A binder for this site on a BTB domain-containing protein from Pseudogymnoascus has to satisfy a chemically mixed surface. Helices and loops present methionines, leucines and aromatic rings, which are better buried than exposed, alongside carboxylates and backbone groups, which need new partners if their water is displaced. The problem is to cover the first kind without stranding the second.

The target sequence is: MTATDYKTTNKDVLQGFKTIPHALTMAPKSAVMPLSQAEFQNQVVTIYAGRDCHSHFTLPKDLLCYYSRTFARHFNGTSTEAMSGFLTLPAVDPALFRVLVDYIEHGLAAFPYSFAGIMGREGDGAAAAAYGVISDCARTLERFLRVCAAYDVHEAGLAIYEPLTMCICLAQSYGIDIKRVLTDRFIDTILETLPDLPGGNPVLVLLAQVRIADTVINNQLASM

The starting design, a minibinder of 85 residues, is: SPMRKAKLFFVVKHIVHVWWREQRRRSGPFGAPTMREYLEAFHSFLEEVQEMSDEEQRELFEEIAEEMDEEDAEELRRLMDILFA

Co-folded model of the target and the binder:
């Protein structure tokens, strides 16, 4: 599918905003098999994260299990721990786990970085401040994907798409070489695992071009 | 301009995020749009907005801000100040 295919509008369904263009009207076109209210029990589970297990997260069992196959296998098991509704994850960074919980509860990952403070900033030091924010965000995104892979979290690769796109756009704006922000391994992971968005994703096109350029340069150096 | 695109991207992201949060609140987590549906809507809206003049964009975003609650509208207007500065 292409970006042109996504210019064709679906039926216009206004929800909450009178002036939102039809491009934002999203009919519930496919049955996501939602749990009924009767099936959505009030049962909660509690997860303790971090080495001292002081950070805890309480969320609906059914919601957690819907998003994560690994947590579903654990909490739907028959062990005493599974039936207790508690789990400890001492090796997981609590800050990253909070982002995961936010993703599960809100459907969008709430990364703790704001780009607004560096947008439009000019003068000496603007690029250095931008690099710091962009680099910290990119590192967090890579680590988030690793946590999501460890727990088989549904569509987690899509969750990083927006902040990743912003990192790339801002890096270009400040003349920051994207290879200083994203490691080769992370770029390869992005290119291999991010979902194929219709119409050719411009972020993925840019990253593929970066990798092609590296191949050409490396071939030239090897022939010297 | 890459900075203009980044500023516009950030405004559009805020609008679509507010809309999506409201859909999730109204429909619950299982009835809300999927992440893929959200991203498709986001890209479609961004493409549509990119074809508008600065004046058209400003008028549209002001109309949208009037539909938001106070906190979300304040943030949108702050981002608009950055975009149209």
């Amino acid at each position: 599918m292409t970006a042109t295919d996504y210019k064709t509008t679906n039926k216009d369904v206004l929800q909450g905003f009178k002036t939102i263009p039809h491009a934002l009207t999203m009919a519930p076109k496919s049955a996501v098999m939602p749990l009924s209210q009767a099936e959505f029990q009030n049962q909660v589970v509690t997860i303790y994260a971090g080495r001292d297990c002081h950070s805890h997260f309480t969320l609906p069992k059914d919601l957690l299990c819907y998003y994560s196959r690994t947590f579903a296998r654990h909490f739907n098991g028959t062990s005493t721990e599974a039936m207790s509704g508690f789990l400890t994850l001492p090796a997981v960074d609590p800050a990253l786990f909070r982002v995961l919980v936010d993703y599960i509860e809100h459907g969008l990952a709430a990364f703790p970085y704001s780009f607004a403070g560096i947008m439009g900033r000019e003068g000496d030091g603007a690029a250095a401040a931008a690099y710091g924010v962009i680099s910290d965000c990119a590192r967090t995104l890579e680590r988030f994907l690793r946590v999501c892979a460890a727990y088989d979290v549904h569509e987690a690769g899509l969750a990083i798409y927006e902040p990743l796109t912003m990192c790339i756009c801002l890096a270009q704006s400040y003349g920051i070489d994207i290879k200083r922000v994203l490691t080769d391994r992370f770029i390869d992971t992005i290119l291999e695992t991010l979902p194929d968005l219709p119409g050719g994703n411009p972020v993925l096109v840019l990253l593929a071009q970066v990798r092609i350029a590296d191949t050409v340069i490396n071939n030239q150096l090897a022939s010297m | 301009s890459p900075m203009r695109k980044a500023k516009l991207f950030f405004v559009v992201k805020h609008i679509v995020h507010v809309w999506w949060r409201e859909q999730r609140r109204r429909s619950g987590p299982f009835g809300a749009p999927t992440m893929r549906e959200y991203l498709e809507a986001f890209h479609s809206f961004l493409e549509e907005v990119q074809e508008m003049s600065d004046e058209e964009q400003r008028e549209l975003f002001e109309e949208i801000a009037e539909e938001m609650d106070e906190e979300d509208a304040e943030e949108l207007r702050r981002l608009m100040d950055i975009l149209f500065a």

All structures here are computed, and the consequence of each mutation is judged from the modelled interface rather than measured. Each trial is compared with its parent, the best design up to that point.

Trial 1 combines M3K, F30G and M35A, and the variant should, by prediction, bind the target less tightly than the parent. In the parent, binder M3 lies against target M119, G120, S173 and Y174, binder F30 reaches from a loop to a patch including target F40, L63 and Y66, and binder M35 sits among target Y103, L108, L158 and A159. The variant cannot be placed reliably. Lost nonpolar burial is a reasonable explanation, but no single mutation can be blamed.

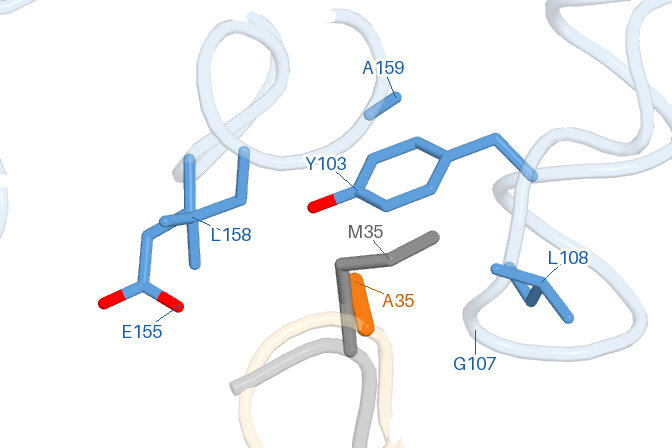
M35A near target Y103, L108, L158 and A159, with the old side chain gray, the new one orange and target residues blue. Here and below, any dashes link polar atoms that lie close in one sampled model; the text follows the consensus of the predictions, so the two can differ.

Trial 2 makes R24A, following which the target is predicted to be bound worse than by the parent. Binder R24, late in the first helix, hydrogen-bonds to the backbone of target I104, E105 and H106. Alanine has neither the reach nor the side-chain donors to do this, and the variant has no dependable pose, which suggests that the arginine anchors the binder.

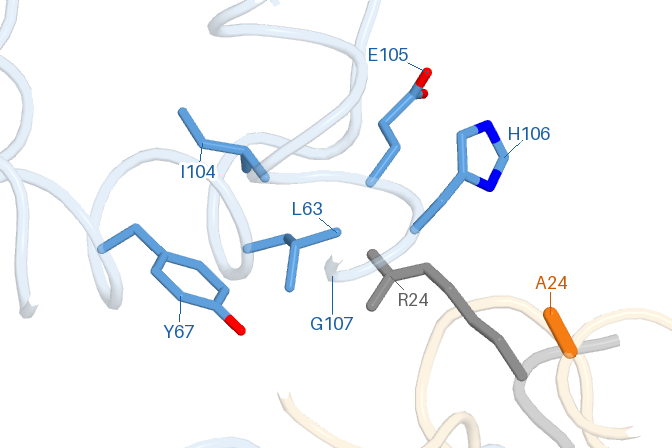
R24A near target I104, E105, H106 and G107.

In trial 3, L39F probably leaves the binder holding the target less tightly, as modelled. Binder L39, in the second helix, rests against target L158 and Y161. The phenylalanine variant yields no trustworthy geometry to inspect, but a rigid ring may simply fit badly where a branched side chain fits well.

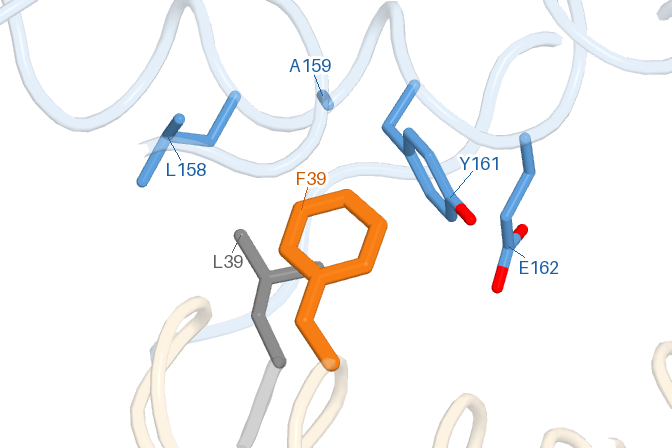
L39F near target L158, A159, Y161 and E162.

The H17R variant of trial 4 is expected to bind about as well as the parent. At this first-helix position, arginine keeps the histidine's contact with target L108 and adds a hydrogen bond to the backbone of target A109 and a salt bridge to target E162. The cost of desolvating and ordering a long charged side chain may cancel those gains. Histidine stays.

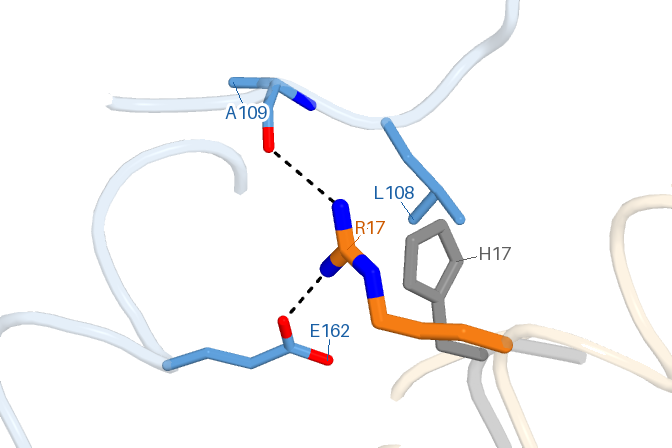
H17R near target L108, A109 and E162.

Following F30Y, E40Q and I64T in trial 5, the target is predicted to be bound about as well as before. Binder Y30 retains only target F40 from the phenylalanine's patch. Binder Q40 settles against target P198, which the glutamate only grazed, and binder T64 gives a previously unengaged third-helix position a contact with target F17. Elsewhere, binder R36 gains a salt bridge to target E155, while binder H43 loses its hydrogen bond to target Y161. Gains and losses may offset each other, and the starting design remains the parent.

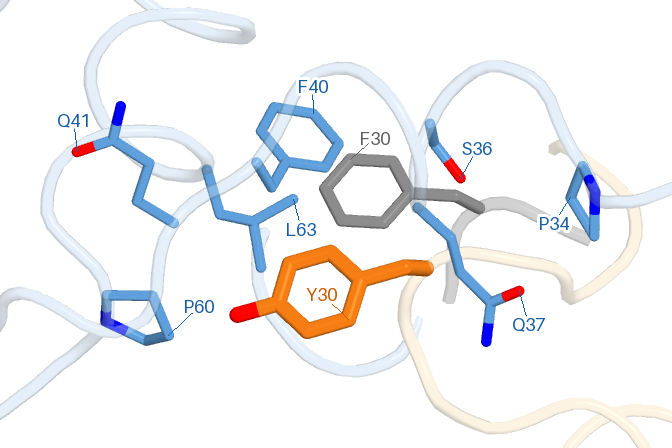
F30Y near target Q37, F40 and L63.

In trial 6, K5F probably leaves the binder gripping the target more tightly, according to the prediction. Binder K5, early in the first helix, has no lasting partner, whereas F5 lies against target C169. The ring plausibly extends the buried surface over a weakly polar side chain that lysine is poorly suited to cover. Binder A41 also gains contact with target I20, and binder F10 loses target F115. K5F is carried forward.

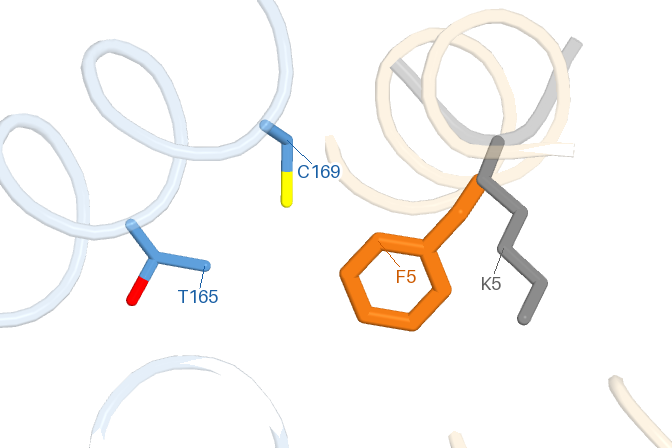
K5F near target T165 and C169.

The F30W variant of trial 7 should, as computed, bind about as well as this new parent. The binder's indole keeps target L63 and Y66 and adds M33, L35 and F40, but contact with target D62 and a backbone hydrogen bond to target K29 disappear. Binder P29 picks up target F40, while binder A41 leaves target I20. The larger ring seems to redistribute contacts without net benefit, and it is not kept.

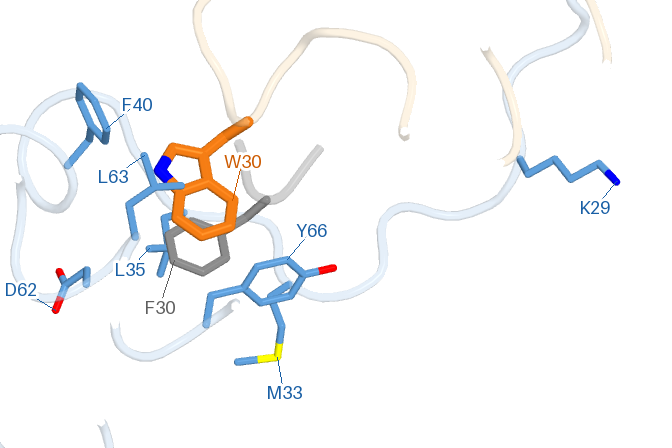
F30W near target M33, L35, F40, L63 and Y66.

Trial 8 brings together R24I, F30R and A41T, after which the target is expected to be bound worse than by the parent. Binder I24 loses the arginine's hydrogen bonds and only brushes target H106. Binder R30 leaves target L63 and Y66 for glancing contacts, while binder T41 keeps target I20 and adds target L24. The binder shifts, and its P29 parts from target L63. The loss of R24 is a likely contributor, given trial 2, though charge at position 30 may also matter.

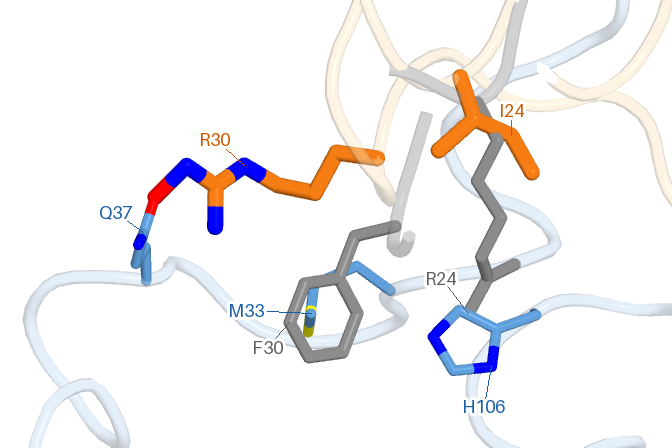
F30R and R24I near target M33, Q37 and H106, with the old binder laid onto the new pose.

In trial 9, P29F probably leaves predicted binding just about as tight. The binder's loop proline touches target L63, and phenylalanine extends this to target Y66 and Y67. Its neighbor, binder F30, loses target L63, however, so the adjacent rings may be competing for one patch. Proline is retained.

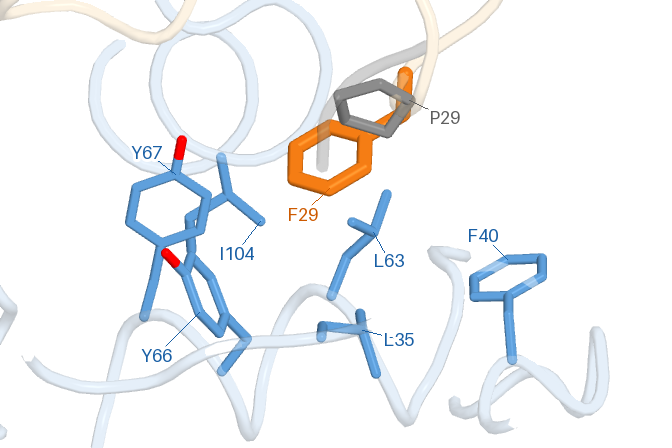
P29F near target L63, Y66 and Y67.

The E40V variant of trial 10 should match the parent in modelled binding. Binder E40, in the second helix, lies against target P198, and valine keeps that contact while also reaching target A27. Neither the charge nor the added nonpolar contact appears to count for much, and the parent is unchanged.

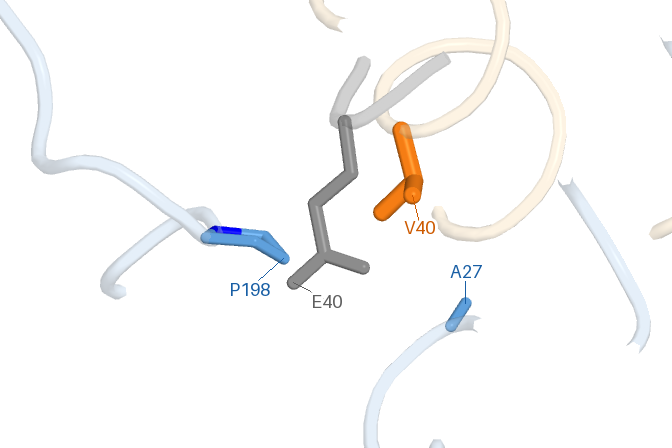
E40V near target A27 and P198.

Following M3S in trial 11, the target is predicted to be bound less well than by the parent. Binder M3 fits among target M119, G120, L170, S173 and Y174, whereas serine offers only a backbone hydrogen bond to S173. The binder moves, its P2 trading target Q172 and S173 for M119, L170 and Y174, and its A6 losing target L170. Proline apparently makes an inadequate substitute for a long, flexible hydrophobic side chain in this patch.

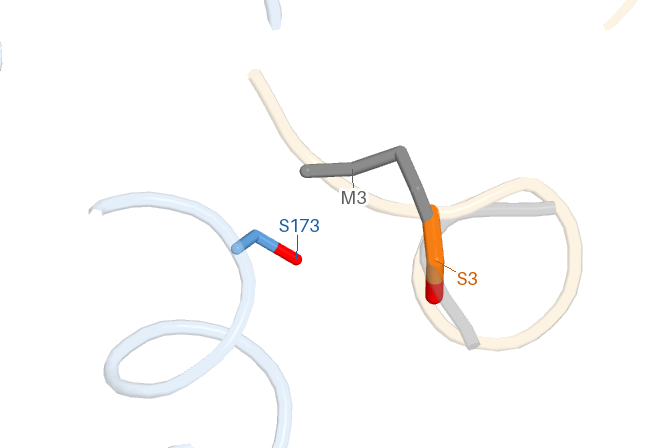
M3S near target S173, with the old binder laid onto the new pose.

In trial 12, K7E, E37N and L60D probably leave the binder less tightly attached, as computed. Binder K7 lies along target M119, but E7 finds no stable partner. Binder N37 hydrogen-bonds to the backbone of target P28, where the glutamate merely skimmed target L24, and binder position 60 has no persistent contact in either form. In the altered pose, target M119 loses binder M3 and meets binder I82. Disturbed packing there could explain the result, as could an aspartate destabilizing the third helix, but the trial cannot separate them.

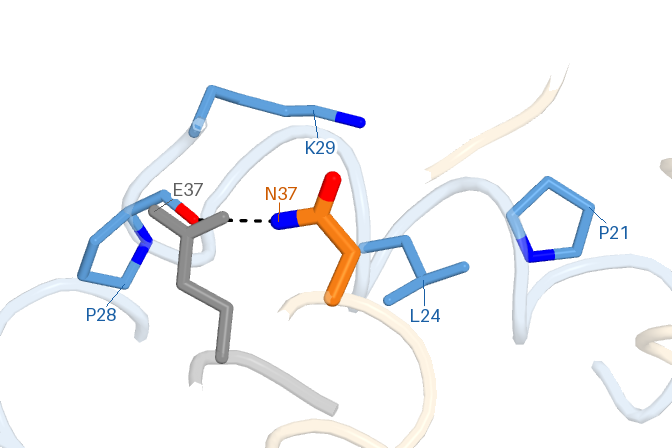
E37N near target P21, L24, P28 and K29.

The E40S variant of trial 13 is expected to bind about as well as the parent. Binder S40 keeps the glutamate's contact with target P198, while binder A41 loses target I20. Position 40 again appears tolerant of changes in size and charge, and serine is not carried forward.

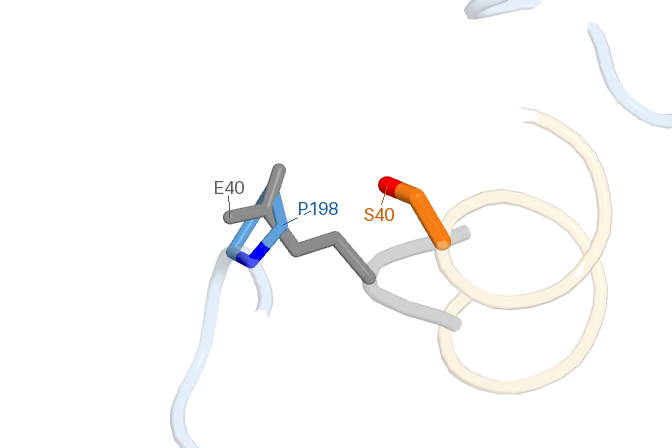
E40S near target P198.

Following F10Q, K13Q and R26Y in trial 14, the target is predicted to be bound far better than by the parent. These mutations all lie in the binder's first helix, and the pose changes with them. Binder Q10 touches target M119 and M166, as the phenylalanine did. Binder Q13 hydrogen-bonds to target E162, against which the lysine only rested, and binder Y26 reaches target A27, where the arginine had no consistent contact. A well-placed neutral amide may serve a carboxylate better than a nearby positive charge that forms no salt bridge. The credit nevertheless belongs to the set, which joins K5F in the new parent.

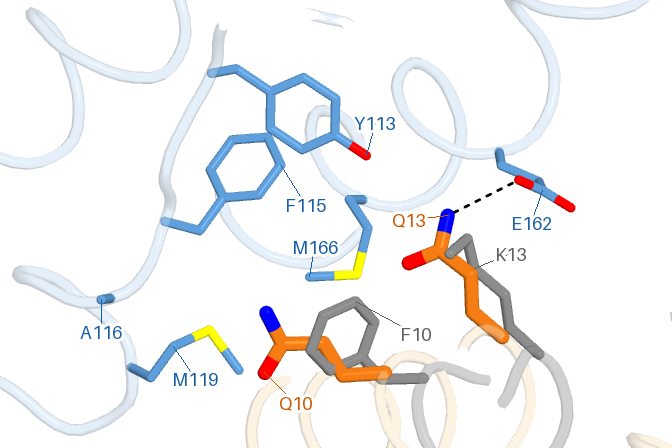
F10Q and K13Q near target F115, M119, E162 and M166.

In trial 15, E59A probably leaves modelled binding about as tight as the parent's. Neither side chain at this position in the binder's third helix engages the target steadily, which fits the neutral result even though the pose moves. The mutation is not kept.

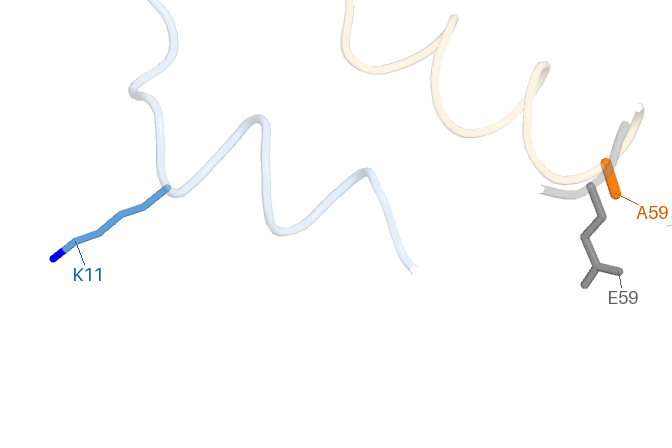
E59A near target K11.

The W20M variant of trial 16 should, as computed, bind the target more tightly than the parent. Binder W20, in the first helix, covers target G107 and L108 and hydrogen-bonds to the backbone of target H106. Methionine keeps the packing but gives up the hydrogen bond, so the contacts alone do not explain the gain. The pose shifts, and a slimmer, flexible side chain may let the helix seat better. W20M joins the parent.

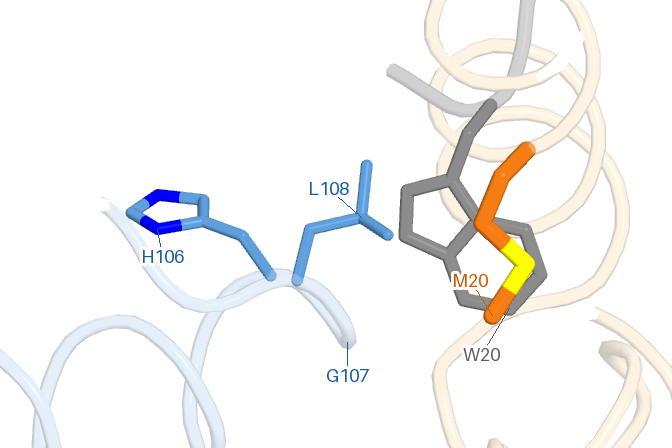
W20M near target H106, G107 and L108.

Following L39E in trial 17, the target is expected to be bound less well than by the parent. In that parent, binder L39 lies among target L158, Y161, E162 and L197. Glutamate keeps only E162, placing like charges together. The binder is displaced, its M35 losing target L108 and a backbone hydrogen bond to target E155, while its M52 meets target V13. Repulsion and lost burial probably both contribute. Taken with L39F, this suggests a site that selects for shape as well as hydrophobicity.

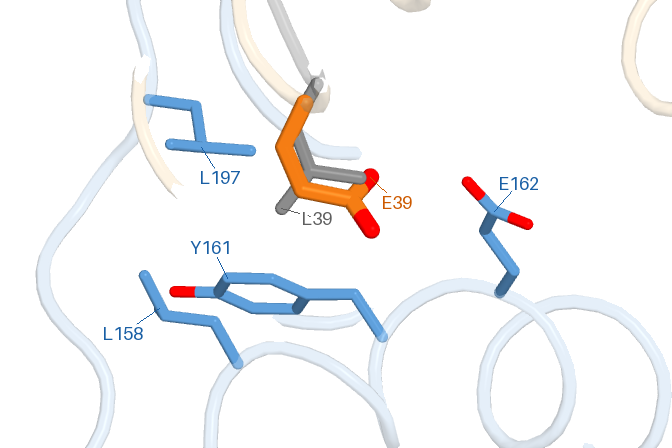
L39E near target L158, Y161, E162 and L197.

In trial 18, R24F, R25V and P29E probably leave the binder holding the target far less tightly, according to the prediction. Binder R24 had hydrogen-bonded to target Y67 and the backbone of target I104 and E105, binder R25 had grazed target L24 and K29, and binder P29 had rested on target L63. None of the replacements holds a contact. As the binder shifts, its H17 and M20 lose target L108 and its F30 loses target Y66, although new contacts form with target Y6 and V13. Removal of R24 is again a likely cause, but the size of the loss cannot be assigned to it alone.

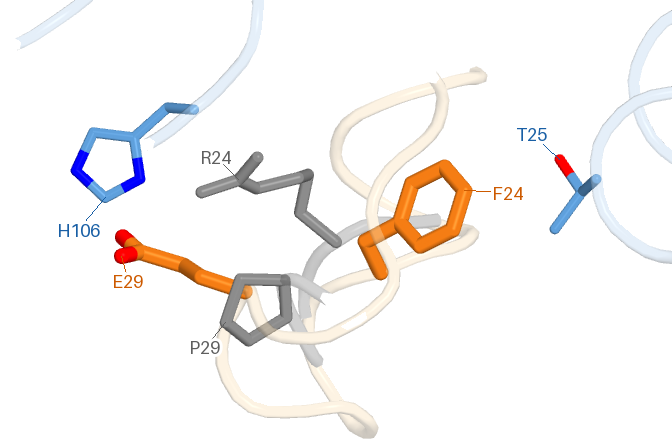
R24F and P29E near target T25 and H106, with the old binder laid onto the new pose.

The best design of the series is that of trial 16, which carries K5F, F10Q, K13Q, W20M and R26Y. Its interface is modelled with confidence, and it is predicted to bind far better than the starting design.

Its sequence is: SPMRFAKLFQVVQHIVHVWMREQRRYSGPFGAPTMREYLEAFHSFLEEVQEMSDEEQRELFEEIAEEMDEEDAEELRRLMDILFA

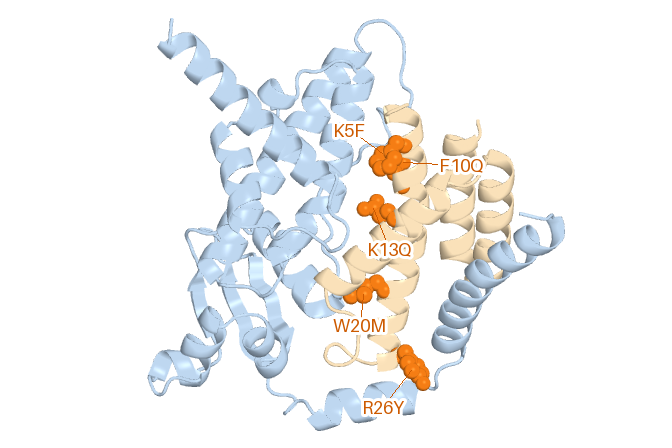
The whole final complex, with the target pale blue, the binder pale orange and the side chains that differ from the start as orange spheres.

For this target, the predictions favor a first helix that begins with substantial nonpolar side chains: methionine at binder position 3 against target M119, L170 and Y174, and phenylalanine at 5 over target C169. Further along, they favor methionine over tryptophan at 20, beside target G107 and L108, and arginine at 24 to donate hydrogen bonds to the target backbone at I104 and E105. Glutamines at binder positions 10 and 13 and tyrosine at 26 are favored as a group. In the second helix, leucine is the best residue tried at 39, and binder M35 occupies a nonpolar patch, though it is never tested alone.

The binder's loop tolerates phenylalanine at 29 and different aromatic rings at 30, while positions 17, 40 and 59 accept the substitutions tried without benefit. The predictions disfavor replacing binder R24, making position 3 small and polar, and putting either a phenyl ring or a negative charge at 39, next to target E162.